The target is a DUF5063 domain-containing protein.

Target sequence: MNQSAAKIAHHFLSAVWDGNPPDESELIAALDQLLYNSHSVPFADCAEIDLDPPDRDYPELFKAVSVRFPALGYYPVVDPLETIDDEQTLADAIDDIADITNDLREVIWRDENLGADDAAWYFRLMYFHWGNHARRLSMYLHARQHG

Starting binder sequence: MTNLEKVKRIAKRFLRRHGVDVDDKEDEFEAEMEAFEDFVEENGHNANVFGEMIYRVFDYFLR

Predicted starting complex, target first:
């Protein structure tokens, strides 16, 4: 069954940004729903329209996320496709939320200005980016709750 | 505008957001995109293939 990329994006952004901040269990549930429903978005073509979204102020968004989720922070990650030699890098839950938010807001802008096919195209195009953040963030939140 | 040209614009905007002076590195950017054009021709013009291209370009510039 096909689902609208914009509908999925709206649902996640509403869960994170409408009203009071979600607690960590609610955030995990929102991430699960986003990732599960993402597989129902069709592969589509970008629009013929030559229009770019407005620039977004990432530092302002990062600040807004940090204020909204002050308990979240850095956590170590390893690349699961590397050998077992323990090299870790640092992820940032605040950056995870900001990057997912920024990508999904562009999905919505594209749906409104370029059409549903372009929004679906962009959603799938950027899945490697927002999806990686979503899965890493989900693991971090799980560890905070149960680890 | 072609899918490839739109992907290039998106990639440049993304790199700028992450602090890369893409205008100063235009030749490097175009060289990386050219390297992936053969990949696209072999695997198709779809979002998964273009996503893989963008990932590799980001890996090159943001390591």
């Amino acid at each position: 069954m096909n689902q609208s990329a914009a509908k999925i994006a709206h649902h996640f952004l509403s869960a994170v940004w409408d009203g009071n901040p979600p607690d960590e269990s609610e955030l995990i549930a929102a991430l699960d729903q986003l990732l599960y429903n993402s597989h129902s978005v069709p592969f589509a073509d970008c629009a013929e329209i030559d229009l770019d979204p407005p620039d977004r102020d990432y530092p302002e968004l990062f600040k807004a996320v940090s204020v909204r989720f002050p308990a979240l922070g850095y956590y170590p990650v390893v690349d699961p496709l590397e050998t077992i030699d323990d090299e870790q890098t640092l992820a940032d839950a605040i950056d995870d939320i900001a990057d997912i938010t920024n990508d999904l807001r562009e999905v919505i802008w594209r749906d409104e200005n370029l059409g549903a096919d372009d929004a679906a195209w962009y959603f799938r195009l950027m899945y490697f980016h927002w999806g990686n953040h979503a899965r890493r963030l989900s693991m971090y939140l799980h560890a905070r709750q149960h680890g | 505008m072609t899918n490839l040209e739109k992907v290039k614009r998106i990639a440049k905007r993304f790199l700028r957001r992450h602090g890369v002076d893409v205008d100063d590195k235009e030749d490097e950017f175009e060289a990386e995109m050219e390297a992936f054009e053969d990949f696209v021709e072999e695997n198709g013009h779809n979002a998964n293939v273009f996503g893989e291209m963008i990932y590799r370009v980001f890996d090159y510039f943001l390591r």

All structures and binding outcomes here are computed predictions, not laboratory measurements.

What happens with glutamate in place of Ala47, in the binder's third helix?

Prediction: The mutation is predicted to be neutral and is not kept. Alanine rests against target Arg124. Glutamate also reaches target Phe43 and hydrogen-bonds to Trp121, while binder Lys6 gains a salt bridge to target Asp118. The contacts do not explain why these additions bring no benefit.

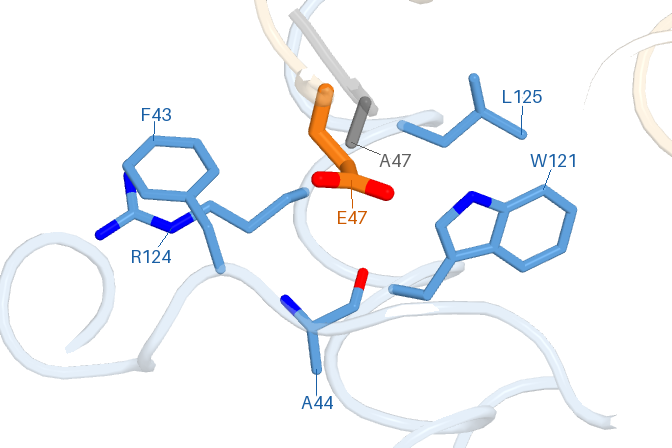
Glutamate (orange) in place of binder Ala47 (gray), with target residues including Phe43, Trp121 and Arg124 in blue. Throughout, dashed lines are the polar contacts of just the one model drawn; the text counts only contacts that most of the models share.

How does valine in place of Phe50, in the same helix, fare?

Prediction: Computed binding holds level, so the starting design stays. Phenylalanine only grazes target Leu125, and valine makes no lasting contact. Binder Ala47 and Ile54 lose their packing on target Arg124 and Phe128, respectively, at no evident cost.

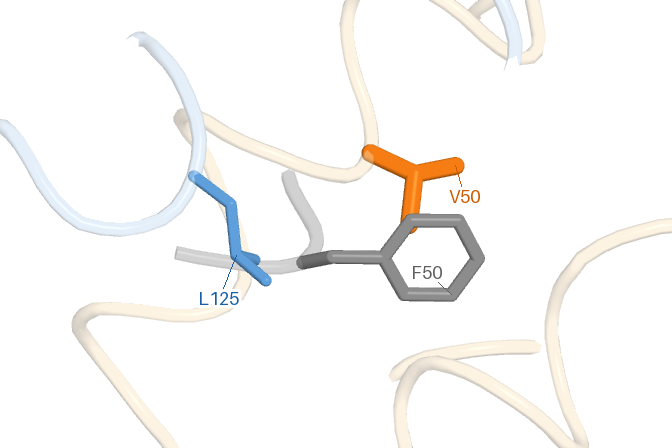
Valine in place of binder Phe50, with target Leu125.

What about tyrosine in place of Phe14, in the binder's first helix?

Prediction: Tyrosine is predicted to be tolerated, without a gain, and is set aside. Phenylalanine lies against target Met126 and His129. Tyrosine adds a hydrogen bond to His129 but leaves Met126, perhaps an even trade.

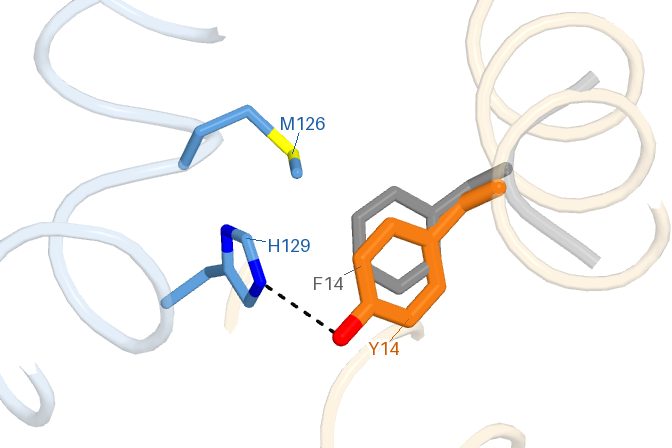
Tyrosine in place of binder Phe14, with target Met126 and His129.

What does isoleucine in place of Phe50 do for the binder?

Prediction: This candidate is expected neither to help nor to hurt, and Phe50 stays. Isoleucine turns a glancing contact with target Leu125 into steady packing, but binder Arg17 loses its salt bridge to target Asp103, and binder Lys6 nears the similarly charged target Arg110. These effects may cancel.

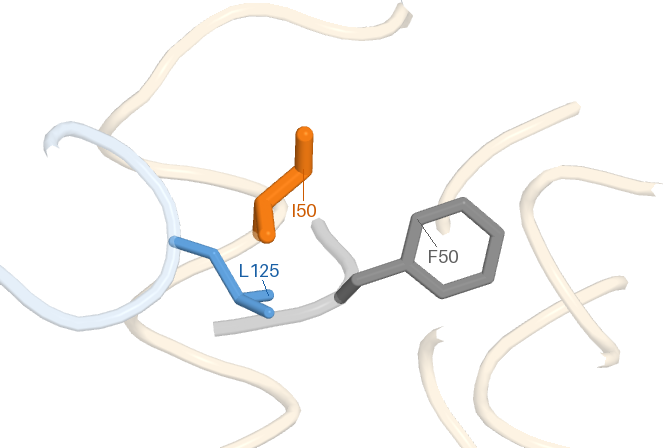
Isoleucine in place of binder Phe50, with target Leu125.

What if the binder's first helix carries valine in place of Asn3 and phenylalanine in place of Lys6?

Prediction: The pair is predicted to be severely damaging and is dropped. Both original residues lean on target Cys46, and Lys6 hydrogen-bonds to the backbone of target Ala47 and Ile49. The candidate cannot be placed reliably on the target, and this result alone does not separate the two mutations.

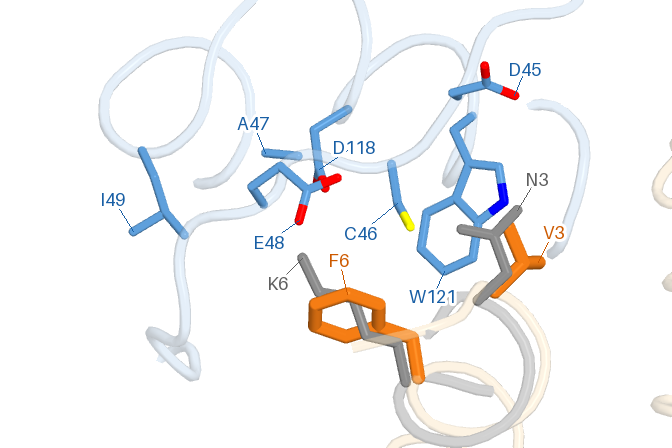
Valine in place of binder Asn3 and phenylalanine in place of Lys6, laid onto the earlier design's pose beside target Cys46, Ala47 and Ile49.

What does phenylalanine in place of binder Lys6 do alone?

Prediction: Computed binding goes down sharply, again without a trustworthy pose, so this mutation suffices for a large loss. Lysine's amino group donates hydrogen bonds to the target's loop backbone, which a phenyl ring cannot do.

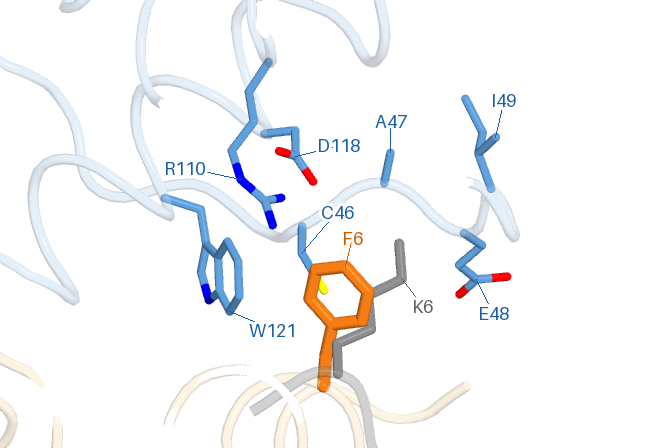
Phenylalanine in place of binder Lys6, with target Cys46, Ala47, Ile49 and Asp118.

How does tyrosine in place of binder Lys6 fare?

Prediction: It is computed to be strongly unfavorable, and Lys6 stays. The binder's placement is again uncertain. Tyrosine can donate a hydrogen bond, but its rigid, uncharged ring apparently cannot replace a flexible, positive side chain at this loop.

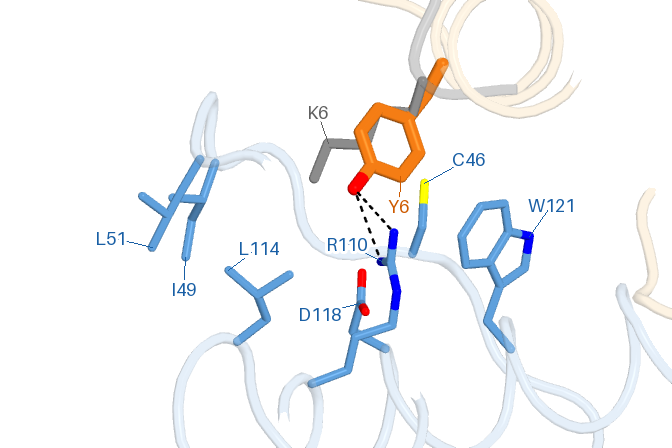
Tyrosine in place of binder Lys6, with target Cys46, Ile49 and Asp118.

What follows from phenylalanine in place of Tyr55, in the binder's third helix?

Prediction: The mutation is predicted to be neutral and is not adopted. Either ring rests on target Phe128, suggesting that the hydroxyl contributes little.

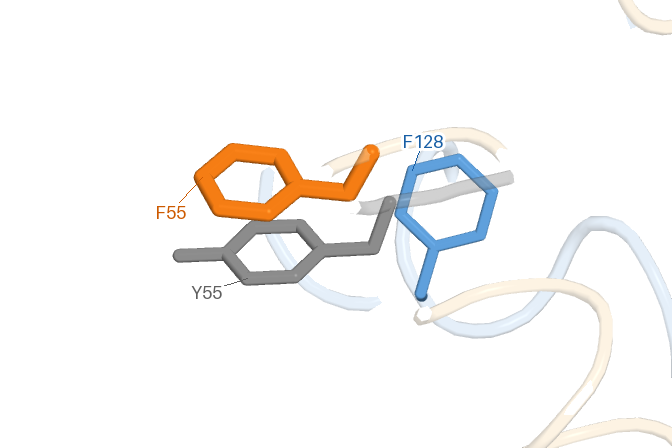
Phenylalanine in place of binder Tyr55, with target Phe128.

What about threonine in place of Arg17, in the binder's first helix?

Prediction: Computed binding barely moves, and Arg17 remains. Arginine lies against target Tyr58 and pairs with Asp103, whereas threonine only brushes Tyr58. That salt bridge seems dispensable.

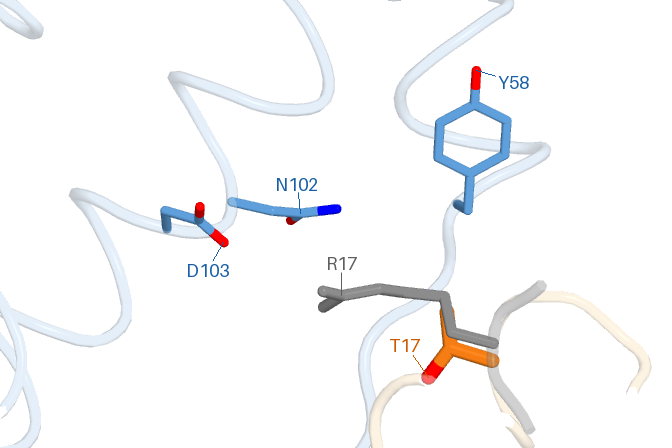
Threonine in place of binder Arg17, with target Tyr58, Asn102 and Asp103.

What is the effect of serine in place of Asn48, in the binder's third helix?

Prediction: Serine is predicted to be tolerated but no better, so it is not kept. The shorter side chain loosens asparagine's contact with target Phe43, which apparently matters little.

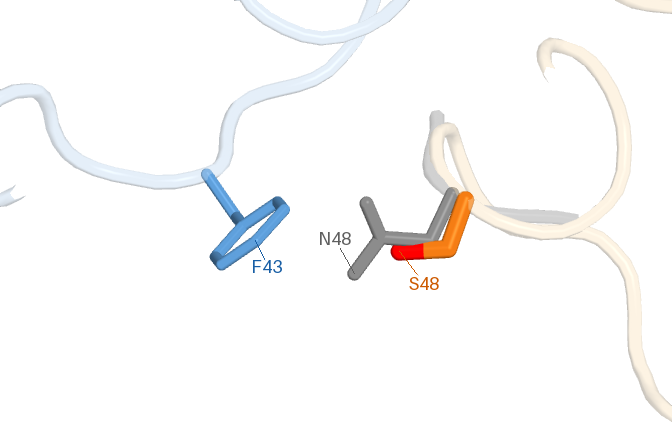
Serine in place of binder Asn48, with target Phe43.

How does the binder respond to lysine in place of Tyr55?

Prediction: Lysine is predicted to be advantageous, giving a new best design so far. Like tyrosine, it lies against target Phe128, although binder Phe58 loses contact with that ring. A positive side chain can interact favorably with an aromatic face, but the contacts do not establish this as the cause.

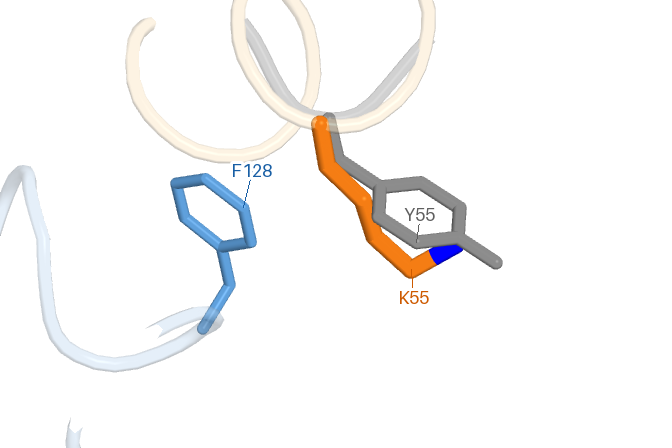
Lysine in place of binder Tyr55, with target Phe128.

With Lys55 carried forward, what does glutamine in place of binder Phe50 do?

Prediction: Computed binding goes up markedly, and this becomes the best design so far. A marginal contact with target Leu125 gives way to a hydrogen bond with Trp121. Binder Phe14 also gains packing on target Phe128, and binder Asn46 on target Phe43. Glutamine's amide can accept a hydrogen bond from tryptophan's ring NH, which plausibly explains a gain that valine and isoleucine do not deliver.

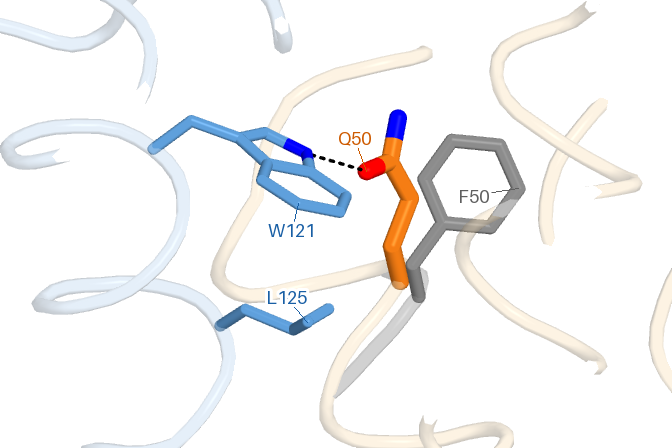
Glutamine in place of binder Phe50, with target Trp121 and Leu125.

What happens with arginine in place of binder Gln50?

Prediction: Arginine is expected to hurt, so Gln50 stays. The hydrogen bond to target Trp121 disappears, leaving a faint touch on Leu125. Arginine's side chain donates hydrogen bonds rather than accepting them, so polarity alone seems insufficient.

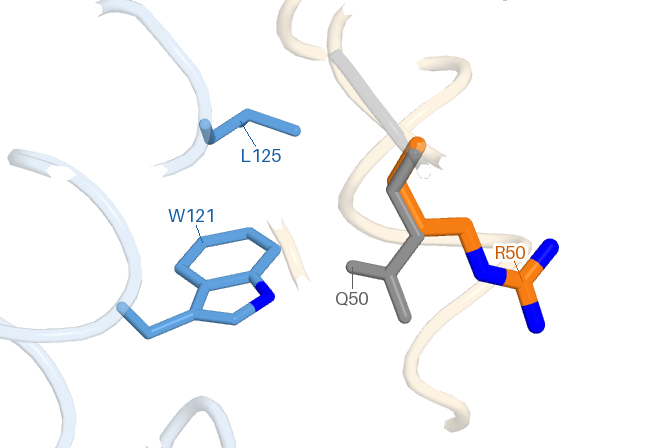
Arginine in place of binder Gln50, with target Trp121 and Leu125.

What if the binder's third helix takes aspartate in place of Asn48 and leucine in place of Ile54?

Prediction: Together they are predicted to be beneficial, and both enter the best design so far. Aspartate keeps the contact with target Phe43 and adds a salt bridge to Arg124. Leucine, like isoleucine, sits against target Leu125 and Phe128.

Elsewhere, binder Met1 meets target Asp50, binder Lys6 pairs with target Asp118, and binder Phe58 returns to target Phe128. Binder Ile10, Phe14 and Arg17 lose their respective contacts with target Leu125, Phe128 and Asp103. The charge pair with Arg124 is a plausible source of the gain, but neither mutation is tested alone.

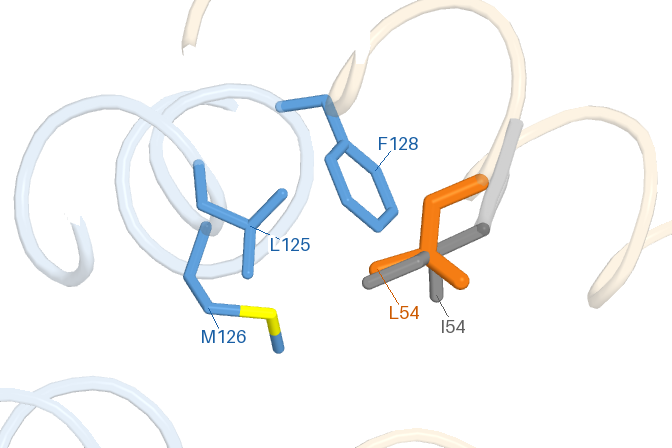
Leucine in place of binder Ile54, with target Leu125, Met126 and Phe128.

How does asparagine in place of binder Arg17 fare?

Prediction: It is predicted to be neutral and is not carried forward. Arginine now touches target Tyr58 and pairs with Asp99, while asparagine holds no stable contact. As with threonine, giving up these interactions appears to cost little.

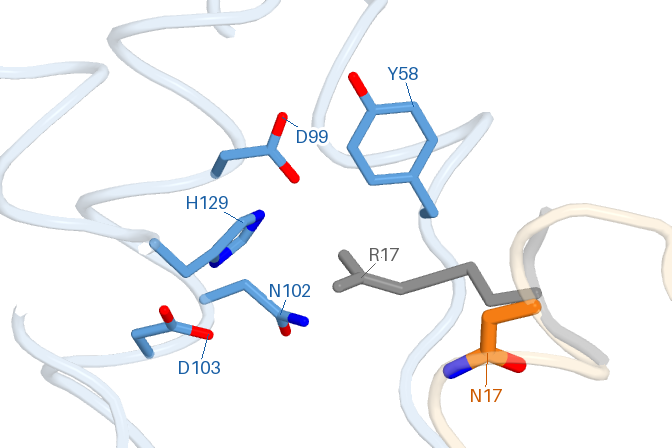
Asparagine in place of binder Arg17, with target Tyr58, Asp99 and Asp103.

What about valine in place of binder Gln50?

Prediction: This candidate is computed to be highly unfavorable and is discarded. Valine and binder Ala47 both settle against target Leu125, but the hydrogen bond to Trp121 is gone. Valine is neutral as a replacement for phenylalanine, so the loss here probably reflects what glutamine adds.

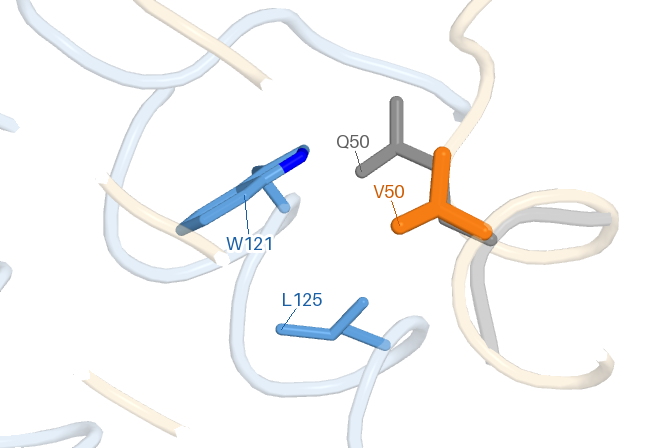
Valine in place of binder Gln50, with target Trp121 and Leu125.

What follows from tryptophan in place of binder Arg17?

Prediction: Tryptophan is predicted to be strongly deleterious, and Arg17 stays. The ring keeps target Tyr58, reaches Arg56, Asp57, Leu61 and Asn102, and replaces the Asp99 salt bridge with a hydrogen bond. Binder Ala47 also meets target Leu125. These contacts do not explain the loss. Since small uncharged residues are tolerated here, bulk is a likelier cause than the missing charge.

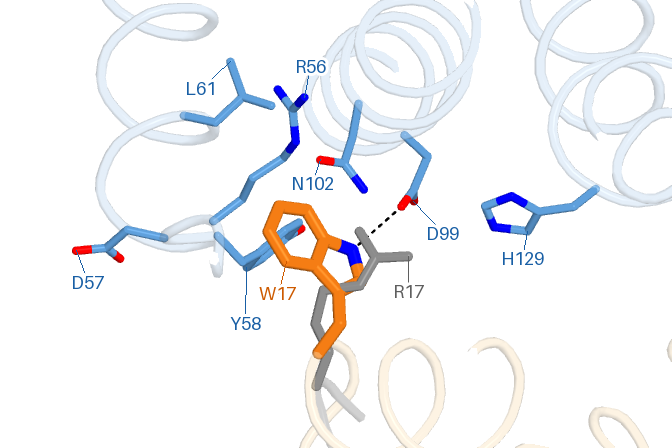
Tryptophan in place of binder Arg17, with target Arg56, Asp57, Tyr58, Leu61, Asp99 and Asn102.

What if the binder has alanine in place of Arg9 in its first helix and phenylalanine in place of Gly51 in its third?

Prediction: The pair is expected to hurt greatly and is not kept. Alanine forfeits the salt bridges to target Asp50 and Asp52. Phenylalanine presses on target Phe128, where glycine only skims Leu125 and Phe128. Binder Arg17 regains its bridge to target Asp103, but binder Met1, Asn46 and Asp48 lose their respective links to target Glu48, Phe43 and Arg124. Lost charge pairing, added bulk or both could be responsible.

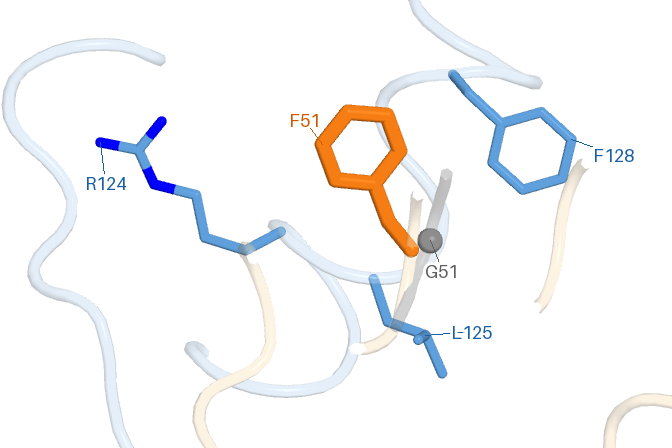
Phenylalanine in place of binder Gly51, with target Arg124, Leu125 and Phe128.

The best design overall carries Asp48, Gln50, Leu54 and Lys55, and its predicted binding is far better than that of the start.

Final binder sequence: MTNLEKVKRIAKRFLRRHGVDVDDKEDEFEAEMEAFEDFVEENGHNADVQGEMLKRVFDYFLR

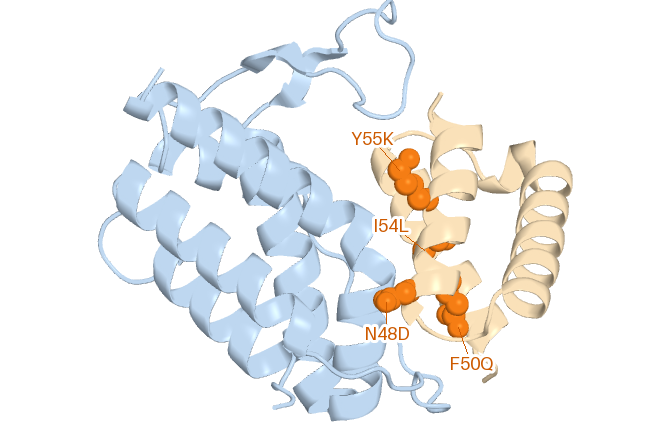
The whole final complex, with the target pale blue, the binder pale orange and the side chains that differ from the start as orange spheres.

The predictions favor a binder that engages this target through its first and third helices. In the first, they favor lysine at position 6, bonded to the target's loop backbone and paired with Asp118. In the modelled complex, binder Arg9 and Arg13 meet the target's acidic Asp50, Asp52 and Glu106, while binder Val7, Ile10 and Phe14 cover target Trp121, Tyr122, Met126 and His129, though their individual contributions are largely untested. Binder position 14 also accepts tyrosine, and position 17 accepts small polar residues.

In the third helix, the clearest preference is glutamine at position 50, hydrogen-bonded to target Trp121, followed by lysine at position 55 against target Phe128. Aspartate at 48, facing target Arg124, and leucine at 54, against target Leu125 and Phe128, are favored as a pair.

The predictions disfavor aromatic rings at binder position 6, tryptophan at 17, arginine or hydrophobic residues instead of glutamine at 50, and alanine at 9 combined with phenylalanine at 51. Extra contacts alone do not reliably improve computed binding.